# Substitutions in a nanobody against a MaoC-like dehydratase domain

Target sequence: MHLFDTLREGAAFGAQELHLSDALMERWTSLYPDDPPDGRMPAGMIAVASMRAYSSLVVPRPPGNIHGSQRYEMLRRPVVGERLTTRIACAGKELKRDRRWVHFDTETVGEDGTPCFRGRMTILWAA

Starting nanobody sequence: EVQLVESGGGLVQPGGSLRLSCAASGRTSGILTMAWFRQAPGQEREFVAGIDILFGETLYADSVRGRFTNSRDNSKNTLYLQMNSLRAEDTAVYYCAAVKLYLLDILASPEAYAYWGQGTLVTVSS

A model of the two together, with the target as the first chain:
Amino acid sequence: MHLFDTLREGAAFGAQELHLSDALMERWTSLYPDDPPDGRMPAGMIAVASMRAYSSLVVPRPPGNIHGSQRYEMLRRPVVGERLTTRIACAGKELKRDRRWVHFDTETVGEDGTPCFRGRMTILWAA
Amino acid sequence: EVQLVESGGGLVQPGGSLRLSCAASGRTSGILTMAWFRQAPGQEREFVAGIDILFGETLYADSVRGRFTNSRDNSKNTLYLQMNSLRAEDTAVYYCAAVKLYLLDILASPEAYAYWGQGTLVTVSS
């Protein structure tokens, strides 16, 4: 269980692959017809892919965590068909007014290792 | 506006099975996470099972893993919970919940979900 007291800045939680398959693009277009892939990773999917890495790699975690904020830096927009790898690590934690804040950094790279985008998530930690 | 309607609750013997349904209607575009919660009398709502609509990935509370199966029919906008090997402690009102934003942890607290159904009662007798 990843508790606030045991989380450490610099802790790595591994990596997750994502294939930007045609099937995934079809499901995205069904959910978000106004954000089509147009041969490239849809703009909104960047955040969803980063959240997927958090959800699957930072486990187990206490129930009741609340997403506070996030930001992303785009380096290059991935293309449909690419296989991406996202890594996530703890970037720090803060106790403010009895609230537990945990920060995570993500980095998503292509198969050749070149960076595609980076993110910072801030989560209100339940325990 | 998103509306969630649960059905399929009822009275069942221990060891029995039930299948719950949650039909979503209205402005459902952008829903990324759906989940089942349950609440027994005098208890707080607890997470049961969740599903990621985009990737189809599912997660279960430890208390139901191996007994409950979460699934979704995308063509009907319906979430299902197959509950097998039911126990007395599974007695609760079961709620369907949904949220449109990717900010959500599938195991997040009930406060993280924006849309809720009115619930369906499951009673496991004995």

The target is the N-terminal part of a MaoC-like dehydratase domain-containing protein from Azospirillum. The site is largely helical, with nonpolar residues such as Leu24, Trp28, Leu31, Val48 and Met51 alongside Arg27, Arg52 and Ser55. Strands contribute Leu18 and His67, and loops contribute Tyr32, Arg61 and Asn65.

Every structure and outcome described here is a computational prediction, not a measurement. Residues are numbered sequentially along each chain, without an antibody numbering scheme. Each variant is compared with the parent, the best design up to that point. The first parent is the starting nanobody, which has no reliably predicted pose.

## Ile53Val and Glu57Asp

This pair of CDR2 substitutions ranks higher and becomes the parent. A defined pose emerges, with binder Val53 resting against target Leu31 and binder Asp57 forming a salt bridge with target Arg52. Each side chain loses a carbon but keeps its character, so a closer fit is plausible, though the gain cannot be assigned to either alone.

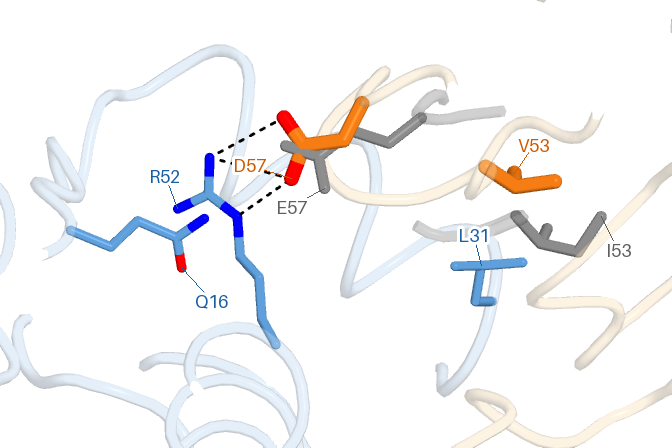
Glu57Asp and Ile53Val near target Gln16, Leu31 and Arg52, with old side chains in gray, new ones in orange and target residues in blue. Only one of the repeated predictions is pictured each time, with dashes for its possible hydrogen bonds; the text counts only contacts that most of the models share.

## Gly30Met

Gly30Met, in CDR1, is expected to hurt. The parent's glycine only grazes target Leu31 and Tyr32, and with methionine the pose becomes uncertain. Glycine has no side chain and allows unusual backbone angles, so the loop may need its smallness or its flexibility.

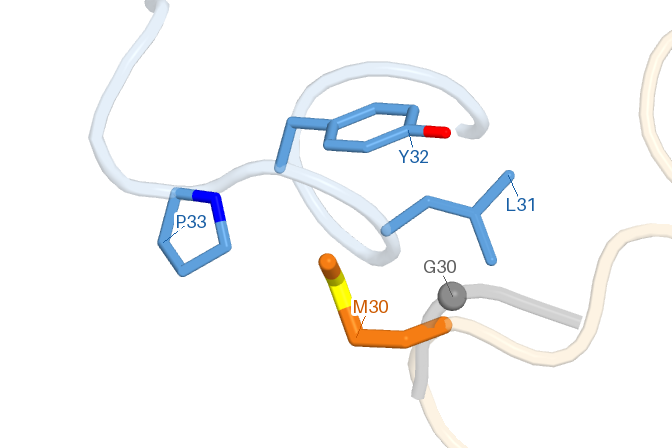
Gly30Met beside target Leu31, Tyr32 and Pro33.

## Gly30Leu and Ser109Asn

With Gly30Leu in CDR1 and Ser109Asn in CDR3, the variant ranks far lower. No dependable pose remains. Binder Ser109 has no consistent target contact in the parent, so suspicion falls on a second bulky replacement for Gly30, although Asn109 may contribute.

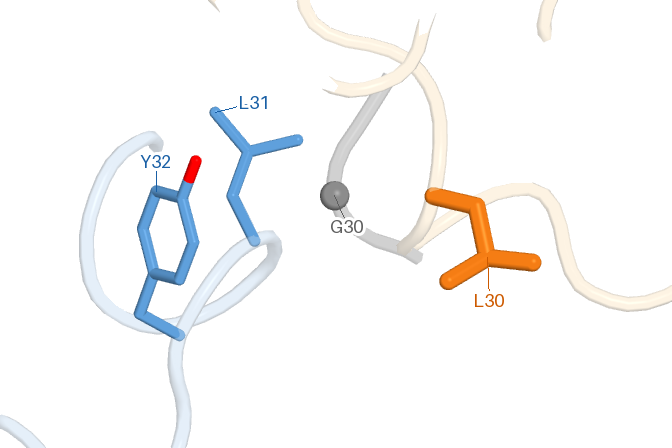
Gly30Leu near target Leu31 and Tyr32, with the variant superimposed on the parent's pose.

## Asp57Glu and Ala108Pro

Restoring glutamate in CDR2 while adding proline in CDR3 ranks lower. In the parent, Asp57 pairs with target Arg52 and Ala108 brushes target Pro63, whereas the variant cannot be placed with confidence. Either the longer acid or proline's constraint on the backbone could be responsible.

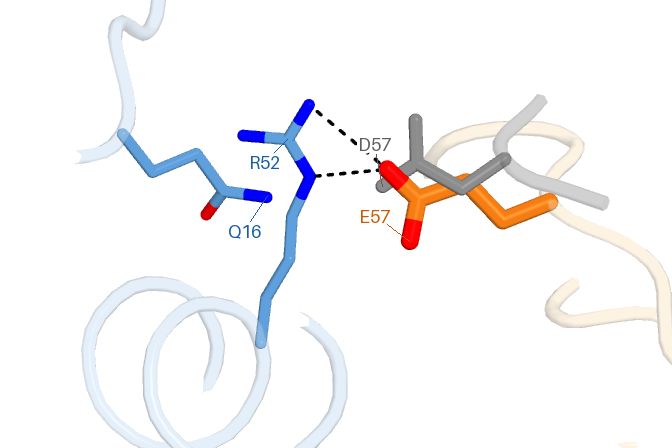
Asp57Glu with target Gln16 and Arg52.

## Phe55Tyr and Tyr102Phe

These opposite aromatic swaps rank far lower. In the parent, CDR2's Phe55 lies against target Leu18, Leu24, Val48 and Arg52, and CDR3's Tyr102 against target Val48, Met51 and Arg52. The variant has no clear pose. A hydroxyl added at position 55 may be hard to accommodate among nonpolar neighbours, but the hydroxyl removed at 102 could matter too.

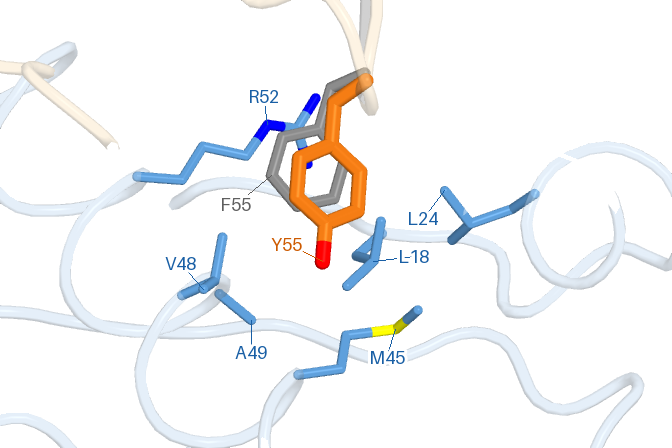
Phe55Tyr among target Leu18, Leu24, Met45, Val48, Ala49 and Arg52, with the variant overlaid on the parent's pose.

## Gly56Glu

Gly56Glu, in CDR2, is expected to help and is carried forward. Glycine makes no lasting target contact, while glutamate lies along target Arg27 and forms a salt bridge with it. Elsewhere, binder Leu54 gains packing on target Met45, binder Phe55 reaches target Ala49, and binder Leu104 gains a backbone hydrogen bond to target Ser55. The new charge pair may therefore help seat the whole interface.

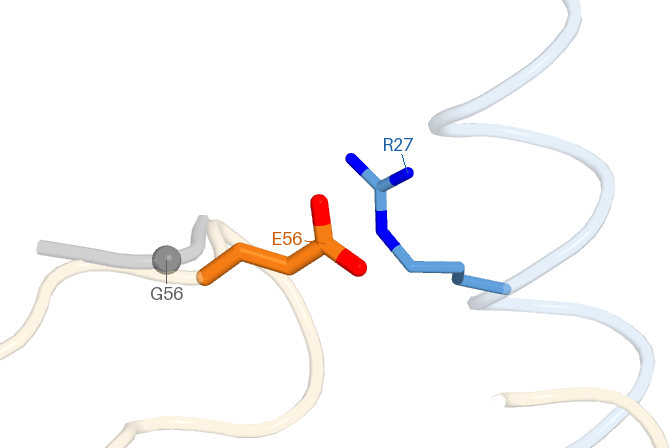
Gly56Glu next to target Arg27.

## Phe55Ile and Leu103Ser

The variant combining Phe55Ile in CDR2 with Leu103Ser in CDR3 ranks far lower. Its pose is unresolved. Isoleucine is hydrophobic but probably cannot replace the broad ring that spans target Leu18, Leu24, Val48, Ala49 and Arg52. Binder Leu103 only skims target Ser55, yet its loss may also count.

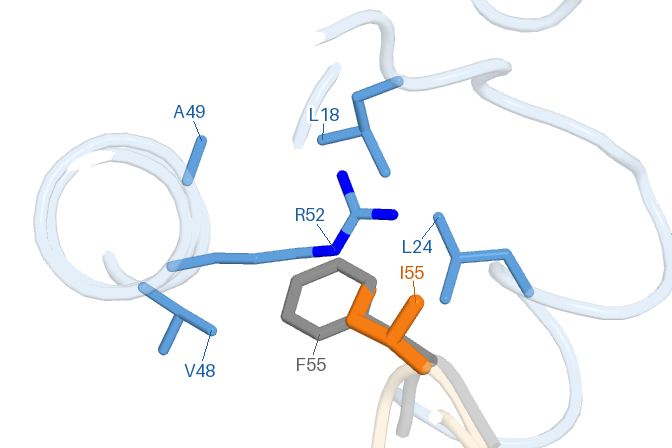
Phe55Ile amid target Leu18, Leu24, Val48, Ala49 and Arg52.

## Val53Leu and Tyr102Phe

Together, Val53Leu in CDR2 and Tyr102Phe in CDR3 are expected to hurt. Binder Leu53 gives up valine's packing on target Leu31 for a glancing contact with target Arg27. Binder Phe102 keeps target Met51 but loses Val48 and Arg52. The backbone hydrogen bond from binder Gly30 to target Leu31 also disappears, as does binder Leu54's contact with target Met45. Even conservative swaps seem able to loosen this fit.

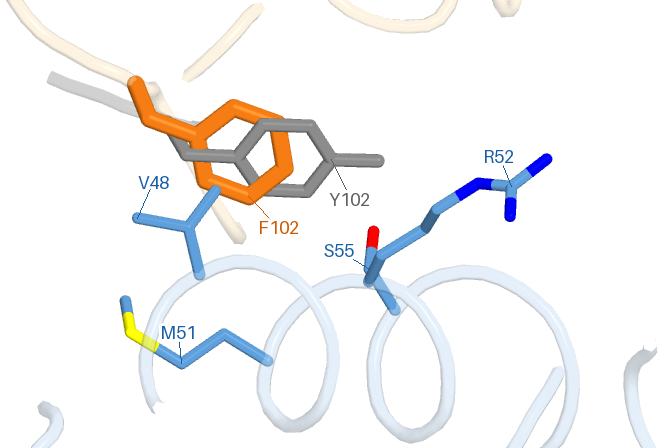
Tyr102Phe with target Val48, Met51, Arg52 and Ser55.

## Ile31Leu and Glu56Gly

Ile31Leu in CDR1, paired with a return to Gly56 in CDR2, ranks lower. Binder residue 31 makes only marginal contact with target Leu31 in either form. Removing Glu56, however, erases the salt bridge to target Arg27, and the links from binder Leu54 to target Met45 and binder Leu104 to target Ser55 go too. This largely mirrors Gly56Glu, making the missing glutamate the likely cause.

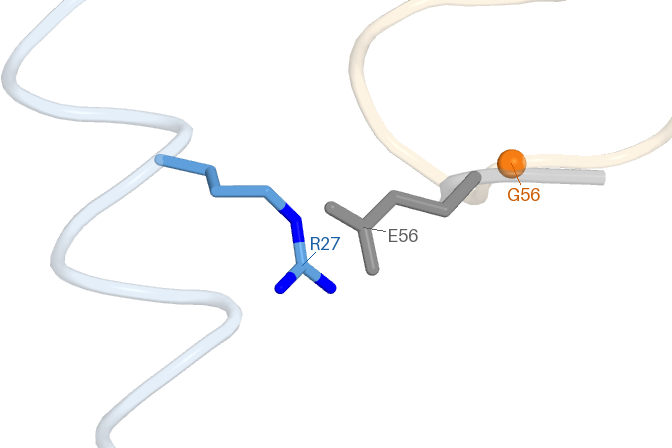
Glu56Gly beside target Arg27.

## Phe55Gln and Leu103Thr

Making these CDR2 and CDR3 positions polar ranks far lower. The prediction no longer settles on a pose. Glutamine brings an amide to the mostly nonpolar patch around target Leu18, Leu24 and Val48, where it would probably find few hydrogen-bond partners. Binder Thr103, replacing a leucine at the edge of target Ser55, may share responsibility.

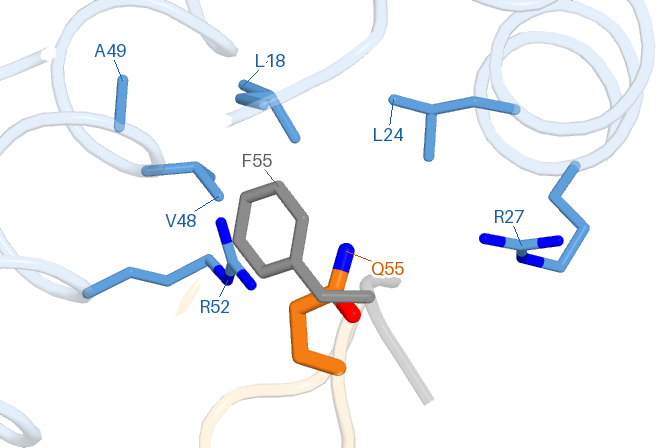
Phe55Gln among target Leu18, Leu24, Arg27, Val48, Ala49 and Arg52.

## Ser29Thr and Leu54Ile

Ser29Thr in CDR1 with Leu54Ile in CDR2 is expected to hurt. Binder Leu54 nestles among target Leu24, Arg27, Trp28, Leu31 and Met45. Isoleucine retains only the Trp28 packing and the backbone hydrogen bond to Arg27, perhaps because it branches closer to the backbone. Binder Thr29 loses serine's faint contacts with target Leu31 and Pro33, and binder Gly30 loses its hydrogen bond.

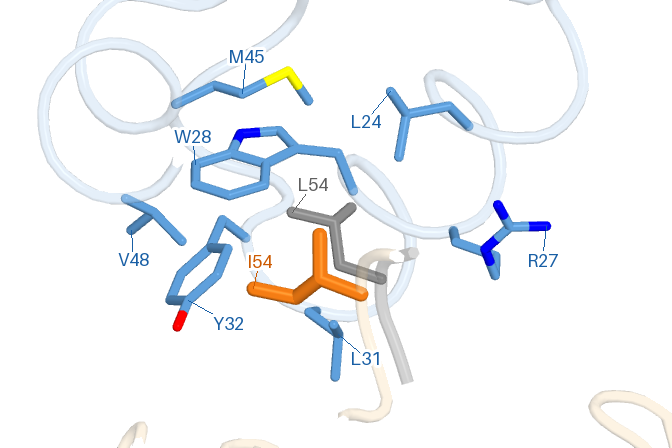
Leu54Ile with target Leu24, Arg27, Trp28, Leu31, Tyr32, Met45 and Val48.

## Leu54Ile and Leu103Asn

Paired with Leu103Asn in CDR3, Leu54Ile ranks lower as well. Binder Ile54 shows the same reduced packing, and Gly30's hydrogen bond is again missing, which suggests that leucine's shape matters. Binder Asn103 just reaches target Met51, while binder Tyr102 loses target Val48 and binder Leu104 loses target Met51.

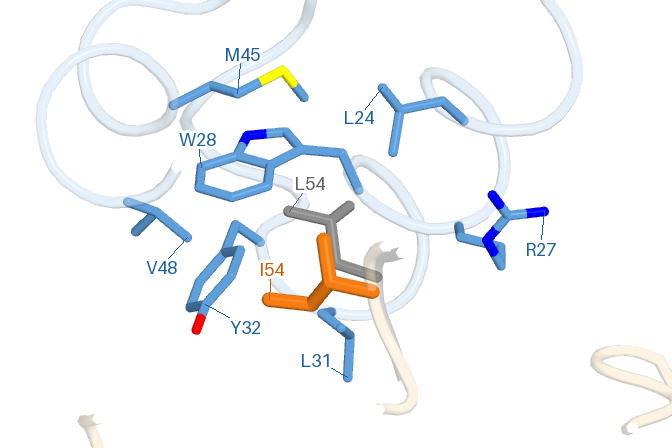
Leu54Ile surrounded by target Leu24, Arg27, Trp28, Leu31, Tyr32, Met45 and Val48.

## Leu32Tyr and Leu104Thr

This CDR1 and CDR3 combination ranks lower. Binder Tyr32 trades leucine's packing on target Leu31 for slight contacts with target Tyr32 and Val48. Binder Thr104 keeps target Met51, Ser55 and His67, but loses packing on Tyr54 and the backbone hydrogen bond to Arg61. Binder Glu56's salt bridge also breaks. Threonine may be too polar for this spot, or the larger tyrosine may displace the nanobody.

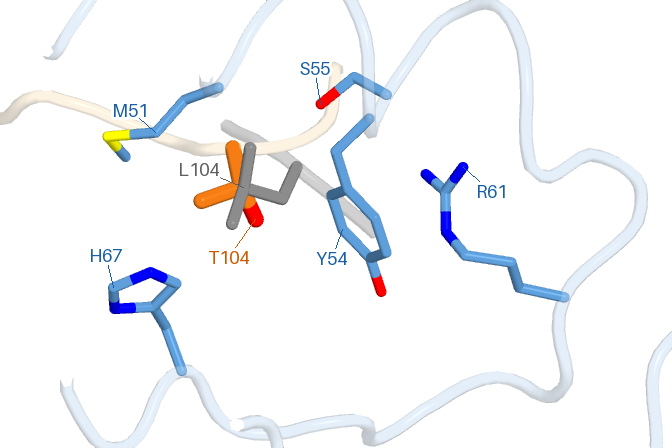
Leu104Thr near target Met51, Tyr54, Ser55, Arg61 and His67.

## Asp57Glu and Asp105Glu

Lengthening these acids in CDR2 and CDR3 is expected to hurt. Both salt bridges survive, binder residue 57 with target Arg52 and 105 with target Arg61. However, Glu105 no longer packs along that arginine, and binder Leu54, Phe55 and Tyr102 lose target Met45, Ala49 and Val48, respectively. The longer side chains may preserve charge pairing at the expense of nearby packing.

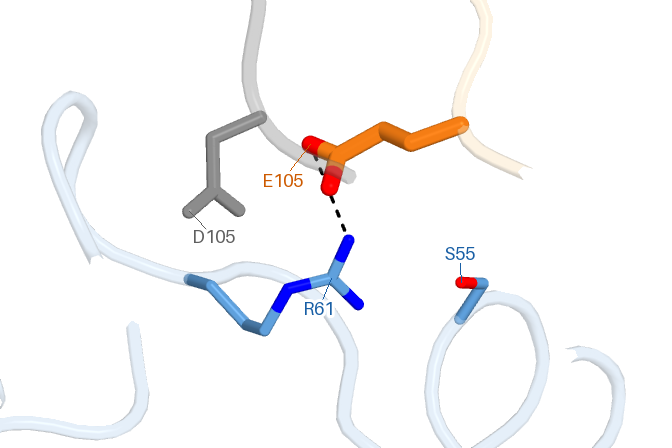
Asp105Glu with target Ser55 and Arg61, the parent being superimposed on the variant's pose.

## Leu103Asn

On its own, this CDR3 substitution ranks lower. Binder residue 103 merely exchanges a light touch on target Ser55 for one on His67, which explains little. Its neighbour Leu104 shifts from target Met51 and Tyr54 toward Ser55, while binder Leu54 loses target Met45 and binder Leu32 gains target Tyr32. Leu103 may act indirectly by supporting the loop's shape.

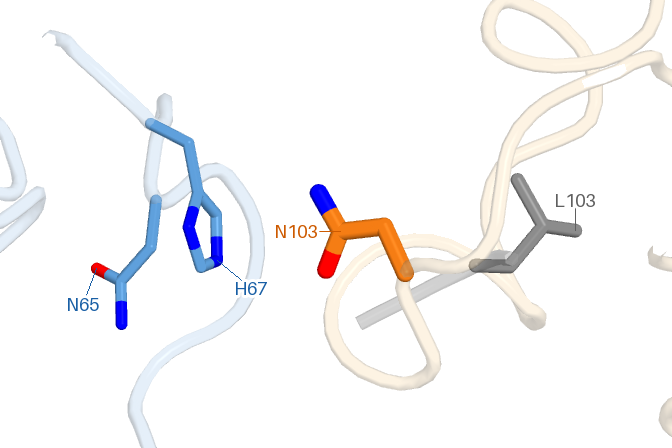
Leu103Asn near target Asn65 and His67.

## Asp57Glu and Asp105Tyr

The variant with Asp57Glu in CDR2 and Asp105Tyr in CDR3 ranks lower. Binder Glu57 still pairs with target Arg52. Binder Tyr105 lies against target Ser55 and Ser56 and makes a backbone hydrogen bond to Arg61, but cannot form aspartate's salt bridge. Binder Leu104 also loses target Met51 and Tyr54. The new aromatic contacts apparently do not make up for these losses.

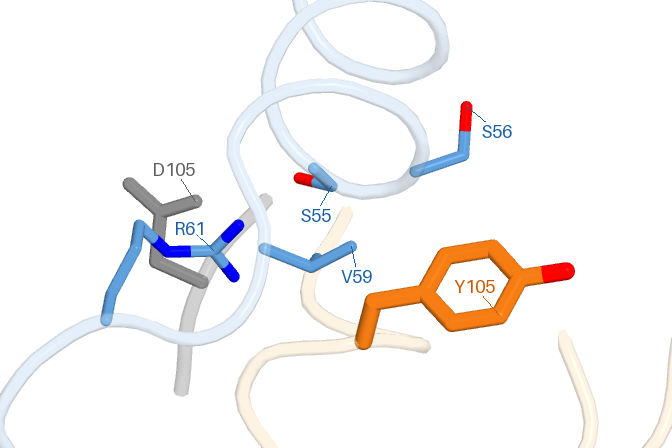
Asp105Tyr with target Ser55, Ser56, Val59 and Arg61, the parent being overlaid on the variant's pose.

## Leu101Gly and Leu104Pro

These CDR3 substitutions rank higher, and both pass into the parent. Binder residue 101 has no regular target contact before or after. Binder Pro104 keeps leucine's packing on target Met51 and Tyr54 and the backbone hydrogen bond to Arg61. It now packs against target Ser55 instead of hydrogen bonding to it, and binder Asp105 gains a hydrogen bond to target His67. Proline may hold the loop in a useful shape, though glycine's freedom could also contribute.

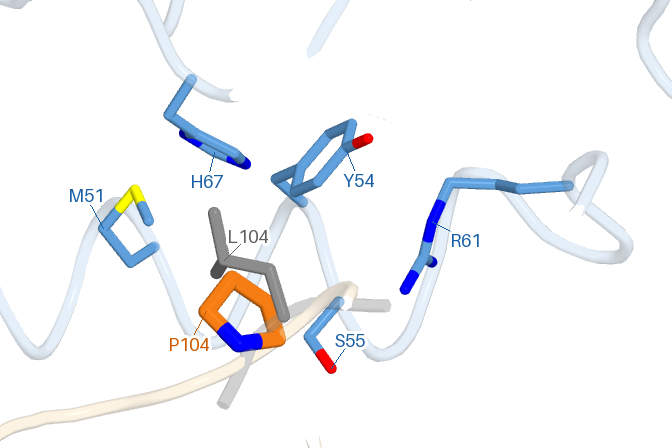
Leu104Pro among target Met51, Tyr54, Ser55, Arg61 and His67.

## Ile106Ser and Ala114Asp

Ile106Ser and Ala114Asp, both in CDR3, are expected to help and are kept. Neither new residue contacts the target consistently, and isoleucine's slight contact with target Asn65 is lost. Binder Tyr102 gains a hydrogen bond to target Ser55 as Pro104 stops packing there. Polar side chains may suit these positions off the interface, but the contacts offer no direct explanation.

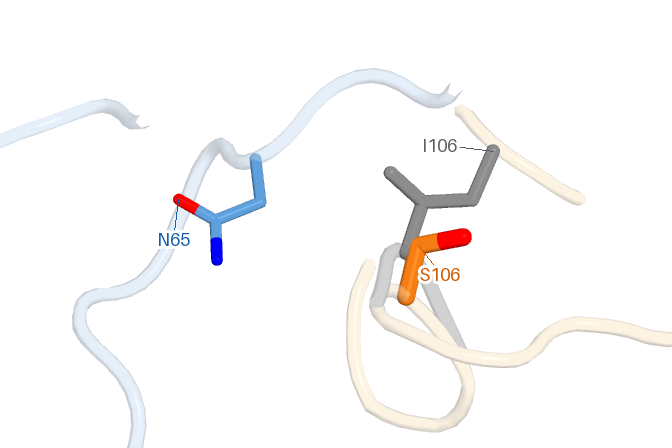
Ile106Ser beside target Asn65.

## The resulting design

This last variant is the best overall, ranking far higher than the start, and its interface is confidently predicted. It carries Ile53Val, Gly56Glu, Glu57Asp, Leu101Gly, Leu104Pro, Ile106Ser and Ala114Asp.

Final nanobody sequence: EVQLVESGGGLVQPGGSLRLSCAASGRTSGILTMAWFRQAPGQEREFVAGIDVLFEDTLYADSVRGRFTNSRDNSKNTLYLQMNSLRAEDTAVYYCAAVKGYLPDSLASPEAYDYWGQGTLVTVSS

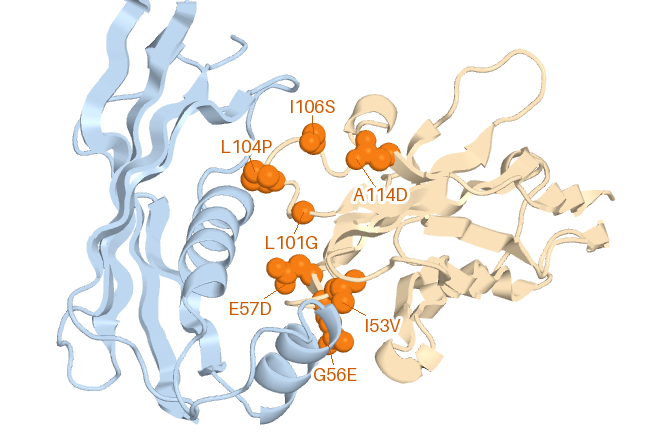
The final complex, with the target in pale blue, the nanobody in pale orange and side chains that differ from the start as orange spheres.

## What this target wants from a binder

The predictions favor a closely fitted hydrophobic CDR2. Binder Val53 meets target Leu31, Leu54 sits among target Leu24, Arg27, Trp28, Leu31 and Met45, and Phe55 covers the patch around target Leu18, Val48 and Ala49. They also favor acids facing the target's arginines: Glu56 for Arg27, and the shorter Asp57 and Asp105 for Arg52 and Arg61.

In CDR3, the preferred arrangement has Tyr102 packing on target Val48, Met51 and Arg52 and hydrogen bonding to Ser55. Binder Pro104 lies against target Met51, Tyr54 and His67, with Asp105 hydrogen bonding to the latter two. In CDR1, Gly30 makes a backbone hydrogen bond with target Leu31.

The predictions argue against bulk at binder position 30, polar residues at 103, isoleucine at 54, replacing Phe55 or Tyr102, and lengthening or removing the aspartates. Only Gly56Glu, Gly30Met and Leu103Asn are tested alone, so the other preferences are inferred from paired substitutions.